# Designing a minibinder for an Imm-5-like domain

The chemical problem at this site is a mixture of greasy and charged surface. The target, an Imm-5-like domain-containing protein from Actinomycetes, presents helices on which nonpolar side chains sit among histidines and many arginines, with acidic residues on nearby loops. A binder has to cover the nonpolar parts while leaving the charges with suitable partners or access to water.

Target sequence: MTDVADIRPLGSASDPRRRTASADPAGDVSNVVPLFADGALPDPEDLRLSEDDRRELVGWTIACAERLLPLFQAERPDDDRPREALAAAEAFLRGELDIDAVREKAFACHEAAREAQDPSAVAAARVCGQAVAVAHLAGHSRQVPRHTARAFPGDRSRRDEELAWQRMNIPARFDAYVYEGD

Starting binder, a 72-residue helical design: MLSYVQLYFKGDKVDRAIEKSPSLSPSTKKEGEKLFDEFMYKHFLFTLHPDNEELRFELYSLLSQMEKAANQ

All structures and outcomes here come from computer modelling, and none has been tested in the lab. Each step changes the running best and is compared with it. Changed residues always belong to the binder.

## The arginine patch and the polar contacts

The first step changes aspartate 37 to lysine, and the predicted loss is large. Asp37, on the binder's second helix, forms salt bridges with the target's Arg126 and Arg150. Lysine would bring a positive charge between them, so repulsion is a likely cause, although the variant has no reliable bound structure to inspect.

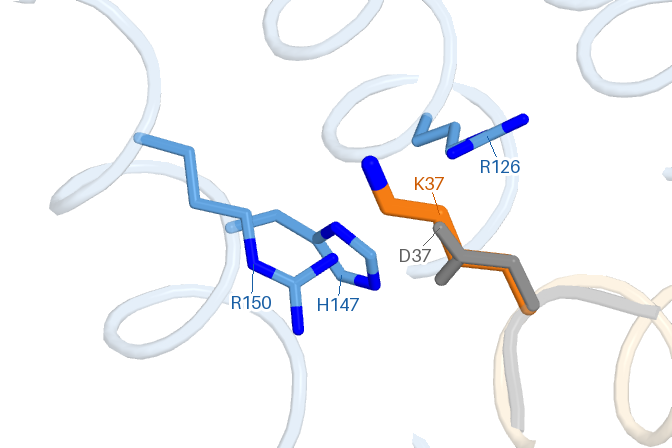
Aspartate 37 to lysine, overlaid on the earlier pose near target Arg126, His147 and Arg150, with the old side chain gray, the new one orange and target residues blue. Here and below, any dashes link polar atoms that lie close in one sampled model; the text follows the consensus of the predictions, so the two can differ.

Next come tyrosine 4 to glutamine, phenylalanine 36 to tyrosine, tyrosine 41 to leucine and phenylalanine 44 to leucine, which together underperform badly in silico. On the second helix, Phe44 lies against the target's Ala106, Phe107, His110, Gly129, Gln130, Ala133 and His140, while the smaller leucine reaches only Ala106 and Phe107. On the first, position 4 loses its hydrogen bond to target Arg48. Leu41 keeps its predecessor's partners, and Tyr36 adds a hydrogen bond to target Gln143. The underfilled pocket at 44 is a plausible culprit, but the changes cannot be separated.

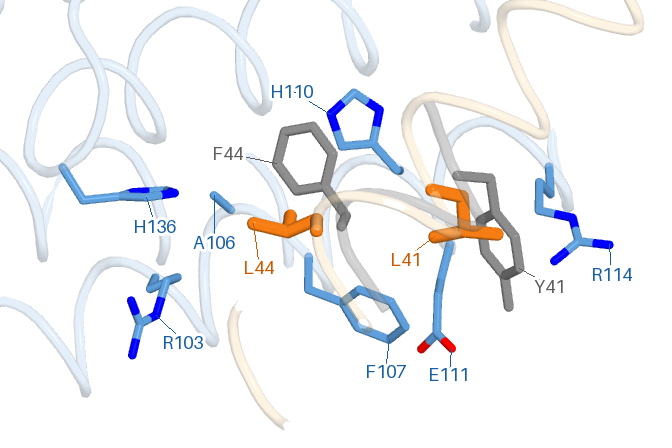
Phenylalanine 44 to leucine and tyrosine 41 to leucine, with target residues including Ala106, Phe107, His110 and Arg114.

With aspartate 12 to asparagine, arginine 16 to asparagine, proline 26 to alanine and phenylalanine 57 to lysine, predicted affinity is much lower. Neutral Asn12 still hydrogen-bonds to target Gln143 but cannot keep the salt bridge to Arg146. Asn16 loses the arginine's pairing with target Glu180, and the pose moves. Stripping these charges from the first helix probably hurts. Positions 26 and 57 lie outside the interface but could affect the fold.

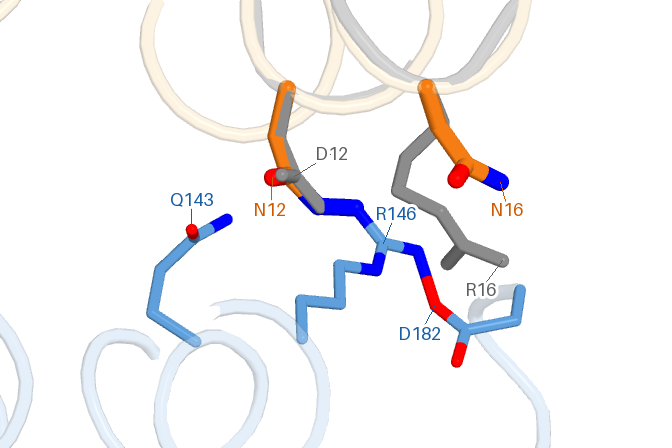
Aspartate 12 to asparagine and arginine 16 to asparagine near target Gln143, Arg146 and Asp182, with the old binder overlaid on the new pose.

## The first helix and its surroundings

Changing valine 5 to alanine is predicted to improve binding, and this variant becomes the running best. Valine touches the target's Leu47 and Leu137, whereas alanine touches only Leu137. The binder repositions: its Phe9 leaves target Leu47 for Glu45, Leu137 and Gly139, and its Tyr4 lets go of target Arg48. Removing a branched side chain may allow the helix to settle more comfortably. Alanine also suits a helix better than valine does.

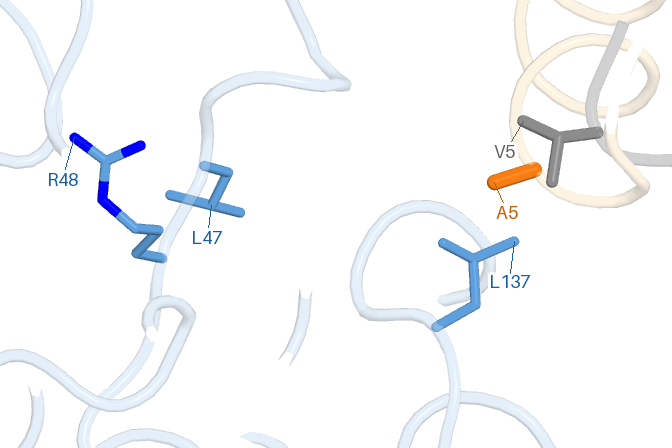
Valine 5 to alanine, beside target Leu47, Arg48 and Leu137.

Leucine 2 to methionine leaves predicted affinity about the same. Neither side chain makes a lasting contact from this loop at the binder's N-terminus, and the change is not kept.

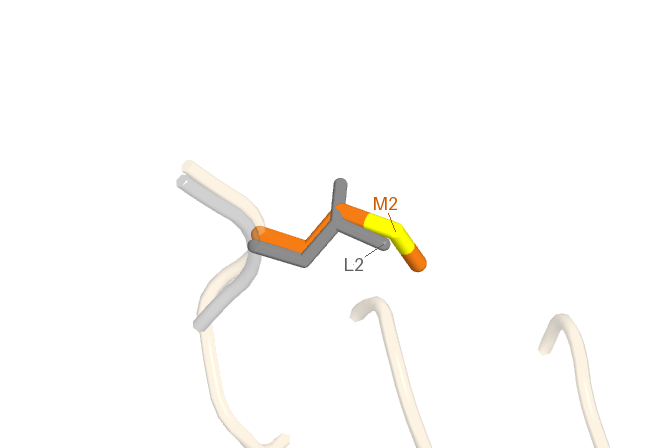
Leucine 2 to methionine, with no target residue near enough to draw.

Valine 14 to isoleucine comes out level in the prediction and is also dropped. The position is on the first helix, but the target is not engaged by either residue, so the extra carbon has no partner there.

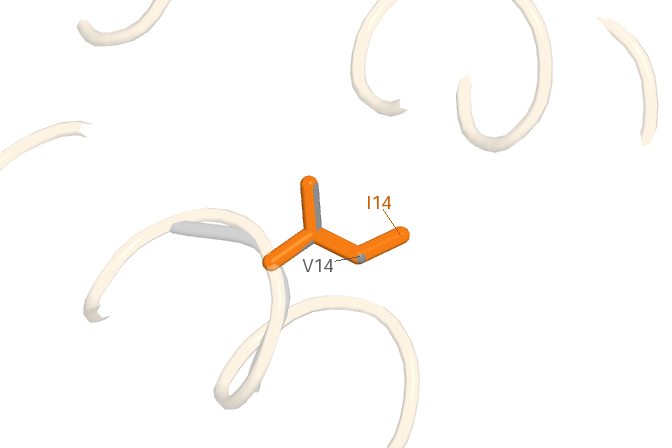
Valine 14 to isoleucine, with the old binder overlaid on the new pose and no target residue in range.

The following step combines methionine 1 to glycine, leucine 2 to methionine, lysine 13 to arginine and leucine 45 to alanine. It outperforms the running best in silico and replaces it, so all four changes carry forward alongside Ala5. Only position 45 steadily touches the target, and alanine keeps leucine's contact with Phe107. The pose adjusts, and the binder's Tyr41 gains contact with target Glu111. Less bulk at 45 may help the second helix seat itself, but no single change can claim the gain, and Met2 was neutral alone.

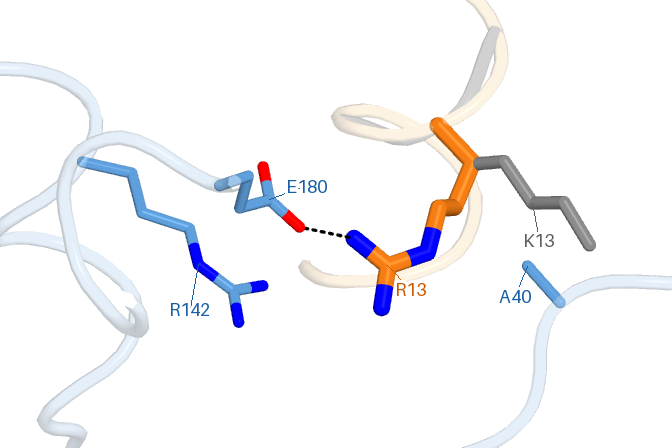
Lysine 13 to arginine near target Ala40, Arg142 and Glu180, with the old binder overlaid on the new pose.

## The second helix and the rim of the site

Tyrosine 4 to glutamine, glutamate 19 to glycine, aspartate 37 to asparagine and glutamate 67 to aspartate together give a large predicted loss. In the running best, Tyr4 hydrogen-bonds to target Arg103 and rests against His136 and Leu137, and glutamine keeps none of this. Asn37 still touches target Arg126 but forms no salt bridge with it or with Arg150. Either loss could matter. Positions 19 and 67 are clear of the target, though glycine may loosen the first helix.

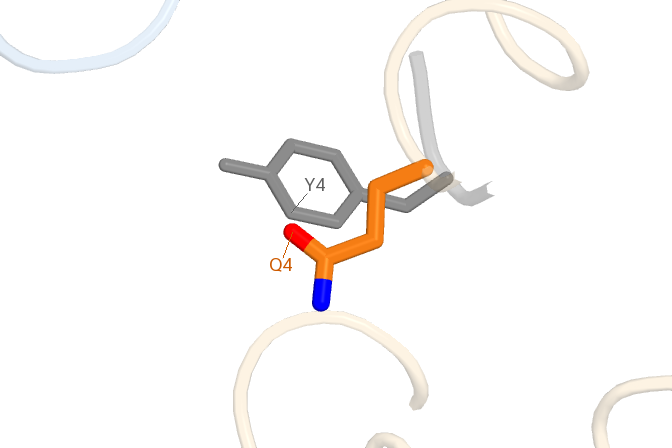
Tyrosine 4 to glutamine, with the old binder overlaid on the new pose and no target residue close enough to show.

For tyrosine 41 to phenylalanine, the prediction is essentially unchanged, and Tyr41 stays. Despite a shift in pose, either ring lies against the target's Phe107, His110, Glu111 and Arg114. The hydroxyl therefore appears dispensable.

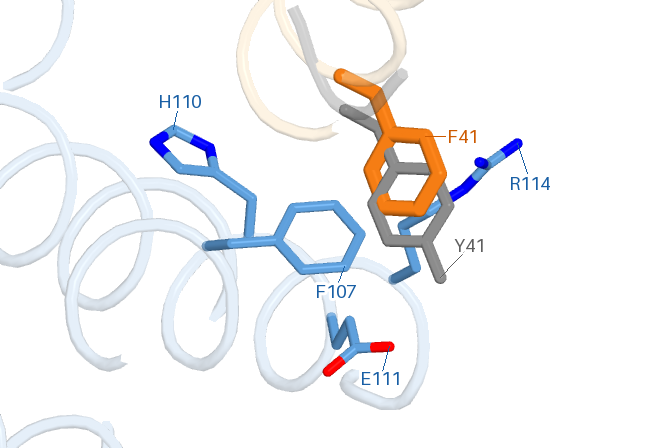
Tyrosine 41 to phenylalanine, against target Phe107, His110, Glu111 and Arg114.

A variant with serine 3 to aspartate, arginine 13 to proline, glutamate 38 to leucine and alanine 70 to glutamine comes out far behind in the prediction. Its placement on the target is too uncertain to read contacts from. Of the original residues, only Glu38 holds the target, through a salt bridge to Arg114 that leucine cannot make. Proline is also a suspect, because it lacks the backbone NH that the middle of the first helix needs.

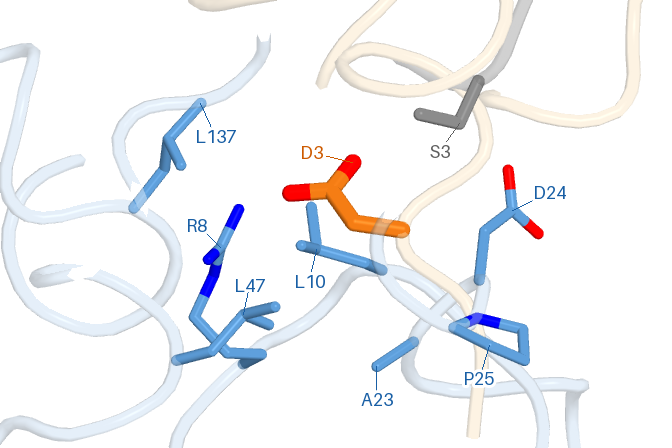
Serine 3 to aspartate, overlaid on the earlier pose, with target residues including Arg8, Asp24, Leu47 and Leu137.

Taken together, lysine 10 to tryptophan, aspartate 12 to glutamate, histidine 43 to methionine and leucine 48 to alanine are predicted to impair binding. Ala48 is too short to retain leucine's contacts with the target's Arg103, Glu104 and Phe107. Glu12 keeps the salt bridge to target Arg146 and adds Arg142, but gives up the hydrogen bond to Gln143. Trp10 finds target Leu41, while position 43 goes from marginal contact to none. The new interactions apparently fail to repay the lost ones.

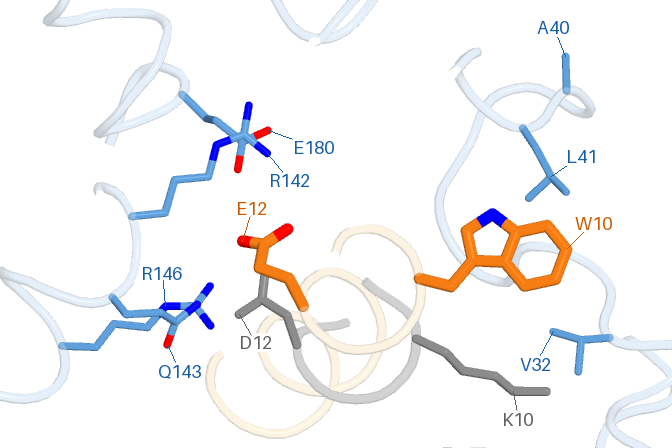
Aspartate 12 to glutamate and lysine 10 to tryptophan, with target residues including Leu41, Arg142, Gln143 and Arg146.

## Around the target's Gln143 and Arg146

Arginine 16 to serine, on its own, underperforms in silico. Arg16 lies along target Arg146, despite their like charges, and forms a salt bridge with Glu180. Serine only grazes them. The binder's Asp15 picks up Arg146 as the pose moves, seemingly without making up the difference. With the earlier asparagine variant, this suggests that arginine's reach and charge are worth the nearby repulsion.

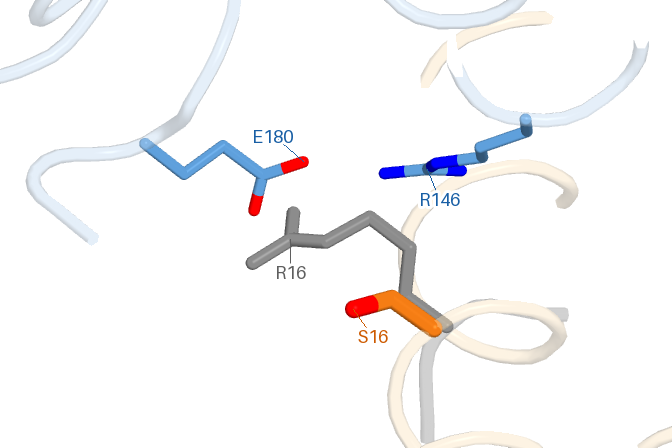
Arginine 16 to serine, beside target Arg146 and Glu180.

Predicted affinity is far lower with serine 3 to glutamine, glutamate 19 to valine, aspartate 37 to glutamate and alanine 45 to tyrosine. No dependable pose emerges, so contacts cannot explain the result. Glu37 preserves the charge facing target Arg126 and Arg150 but may be too long, and Tyr45 could crowd target Phe107. Positions 3 and 19 had no steady contact to lose.

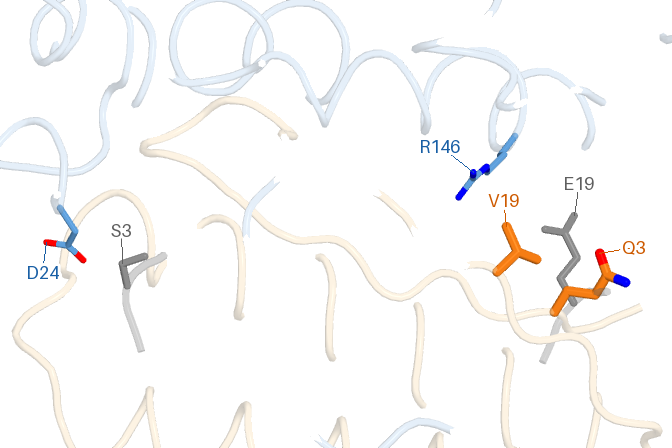
Serine 3 to glutamine and glutamate 19 to valine, overlaid on the earlier pose with target Asp24 and Arg146.

Tyrosine 8 to tryptophan gives a predicted loss. From the first helix, Tyr8 nestles against the target's Leu137, Gly139, His140 and Gln143, hydrogen-bonding to Gln143 and the Gly139 backbone. Tryptophan keeps the packing and the backbone bond and also reaches Gln130, but loses the hydrogen bond to Gln143. The binder moves, and its Phe9 leaves target Leu137 and Gly139. The larger ring seems to fit at its neighbours' expense.

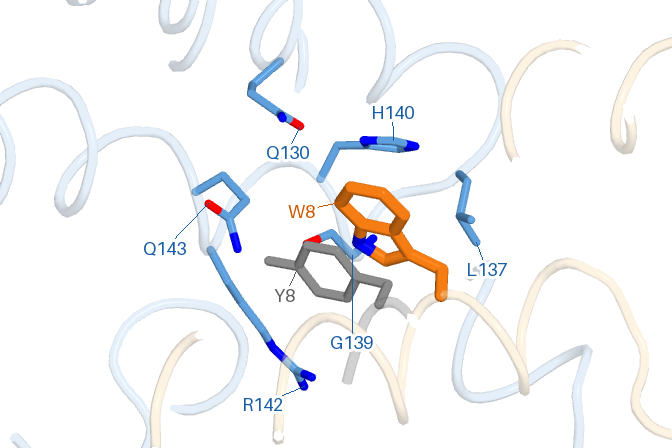
Tyrosine 8 to tryptophan, among target Gln130, Leu137, Gly139, His140 and Gln143.

Tyrosine 8 to threonine falls far behind in the prediction. Threonine touches only target Leu137 and loses tyrosine's hydrogen bonds. In the altered pose, Phe9 again leaves target Leu137 and Gly139, and Tyr4 trades target Arg103 for His140. A short hydroxyl side chain apparently cannot stand in for a ring here, since tryptophan loses less.

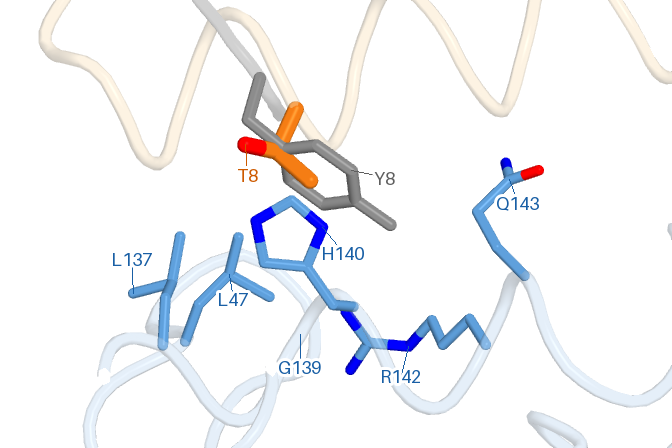
Tyrosine 8 to threonine, with target residues including Leu137, Gly139, His140 and Gln143.

## The whole interface

The best design overall carries methionine 1 to glycine, leucine 2 to methionine, valine 5 to alanine, lysine 13 to arginine and leucine 45 to alanine. It far outperforms the start in silico, and its interface is predicted with confidence.

Final sequence: GMSYAQLYFKGDRVDRAIEKSPSLSPSTKKEGEKLFDEFMYKHFAFTLHPDNEELRFELYSLLSQMEKAANQ

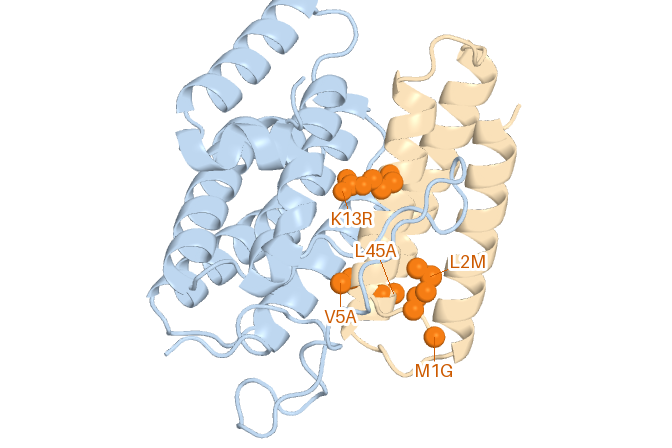
The final complex, with the target pale blue, the binder pale orange and side chains that differ from the start as orange spheres.

The predictions favor an aromatic core on the binder's first two helices. Position 8 prefers tyrosine, which packs and hydrogen-bonds around target Gly139 and Gln143, and position 41 accepts tyrosine or phenylalanine. Tyr4 by target Arg103, Phe44 between Phe107 and His140, and Leu48 on Phe107 look worth keeping, though they were changed only in groups. Alanine is favored at 5 and, less certainly, at 45.

Around that core, the modelled interface favors complementary charges: binder Asp37 for target Arg126 and Arg150, and Arg16 for Glu180, with weaker evidence for Asp12 facing Arg146 and Glu38 facing Arg114. The changes to avoid are a positive charge at 37, a short side chain at 16, a much smaller or larger residue at 8, and probably proline or glycine within the first helix.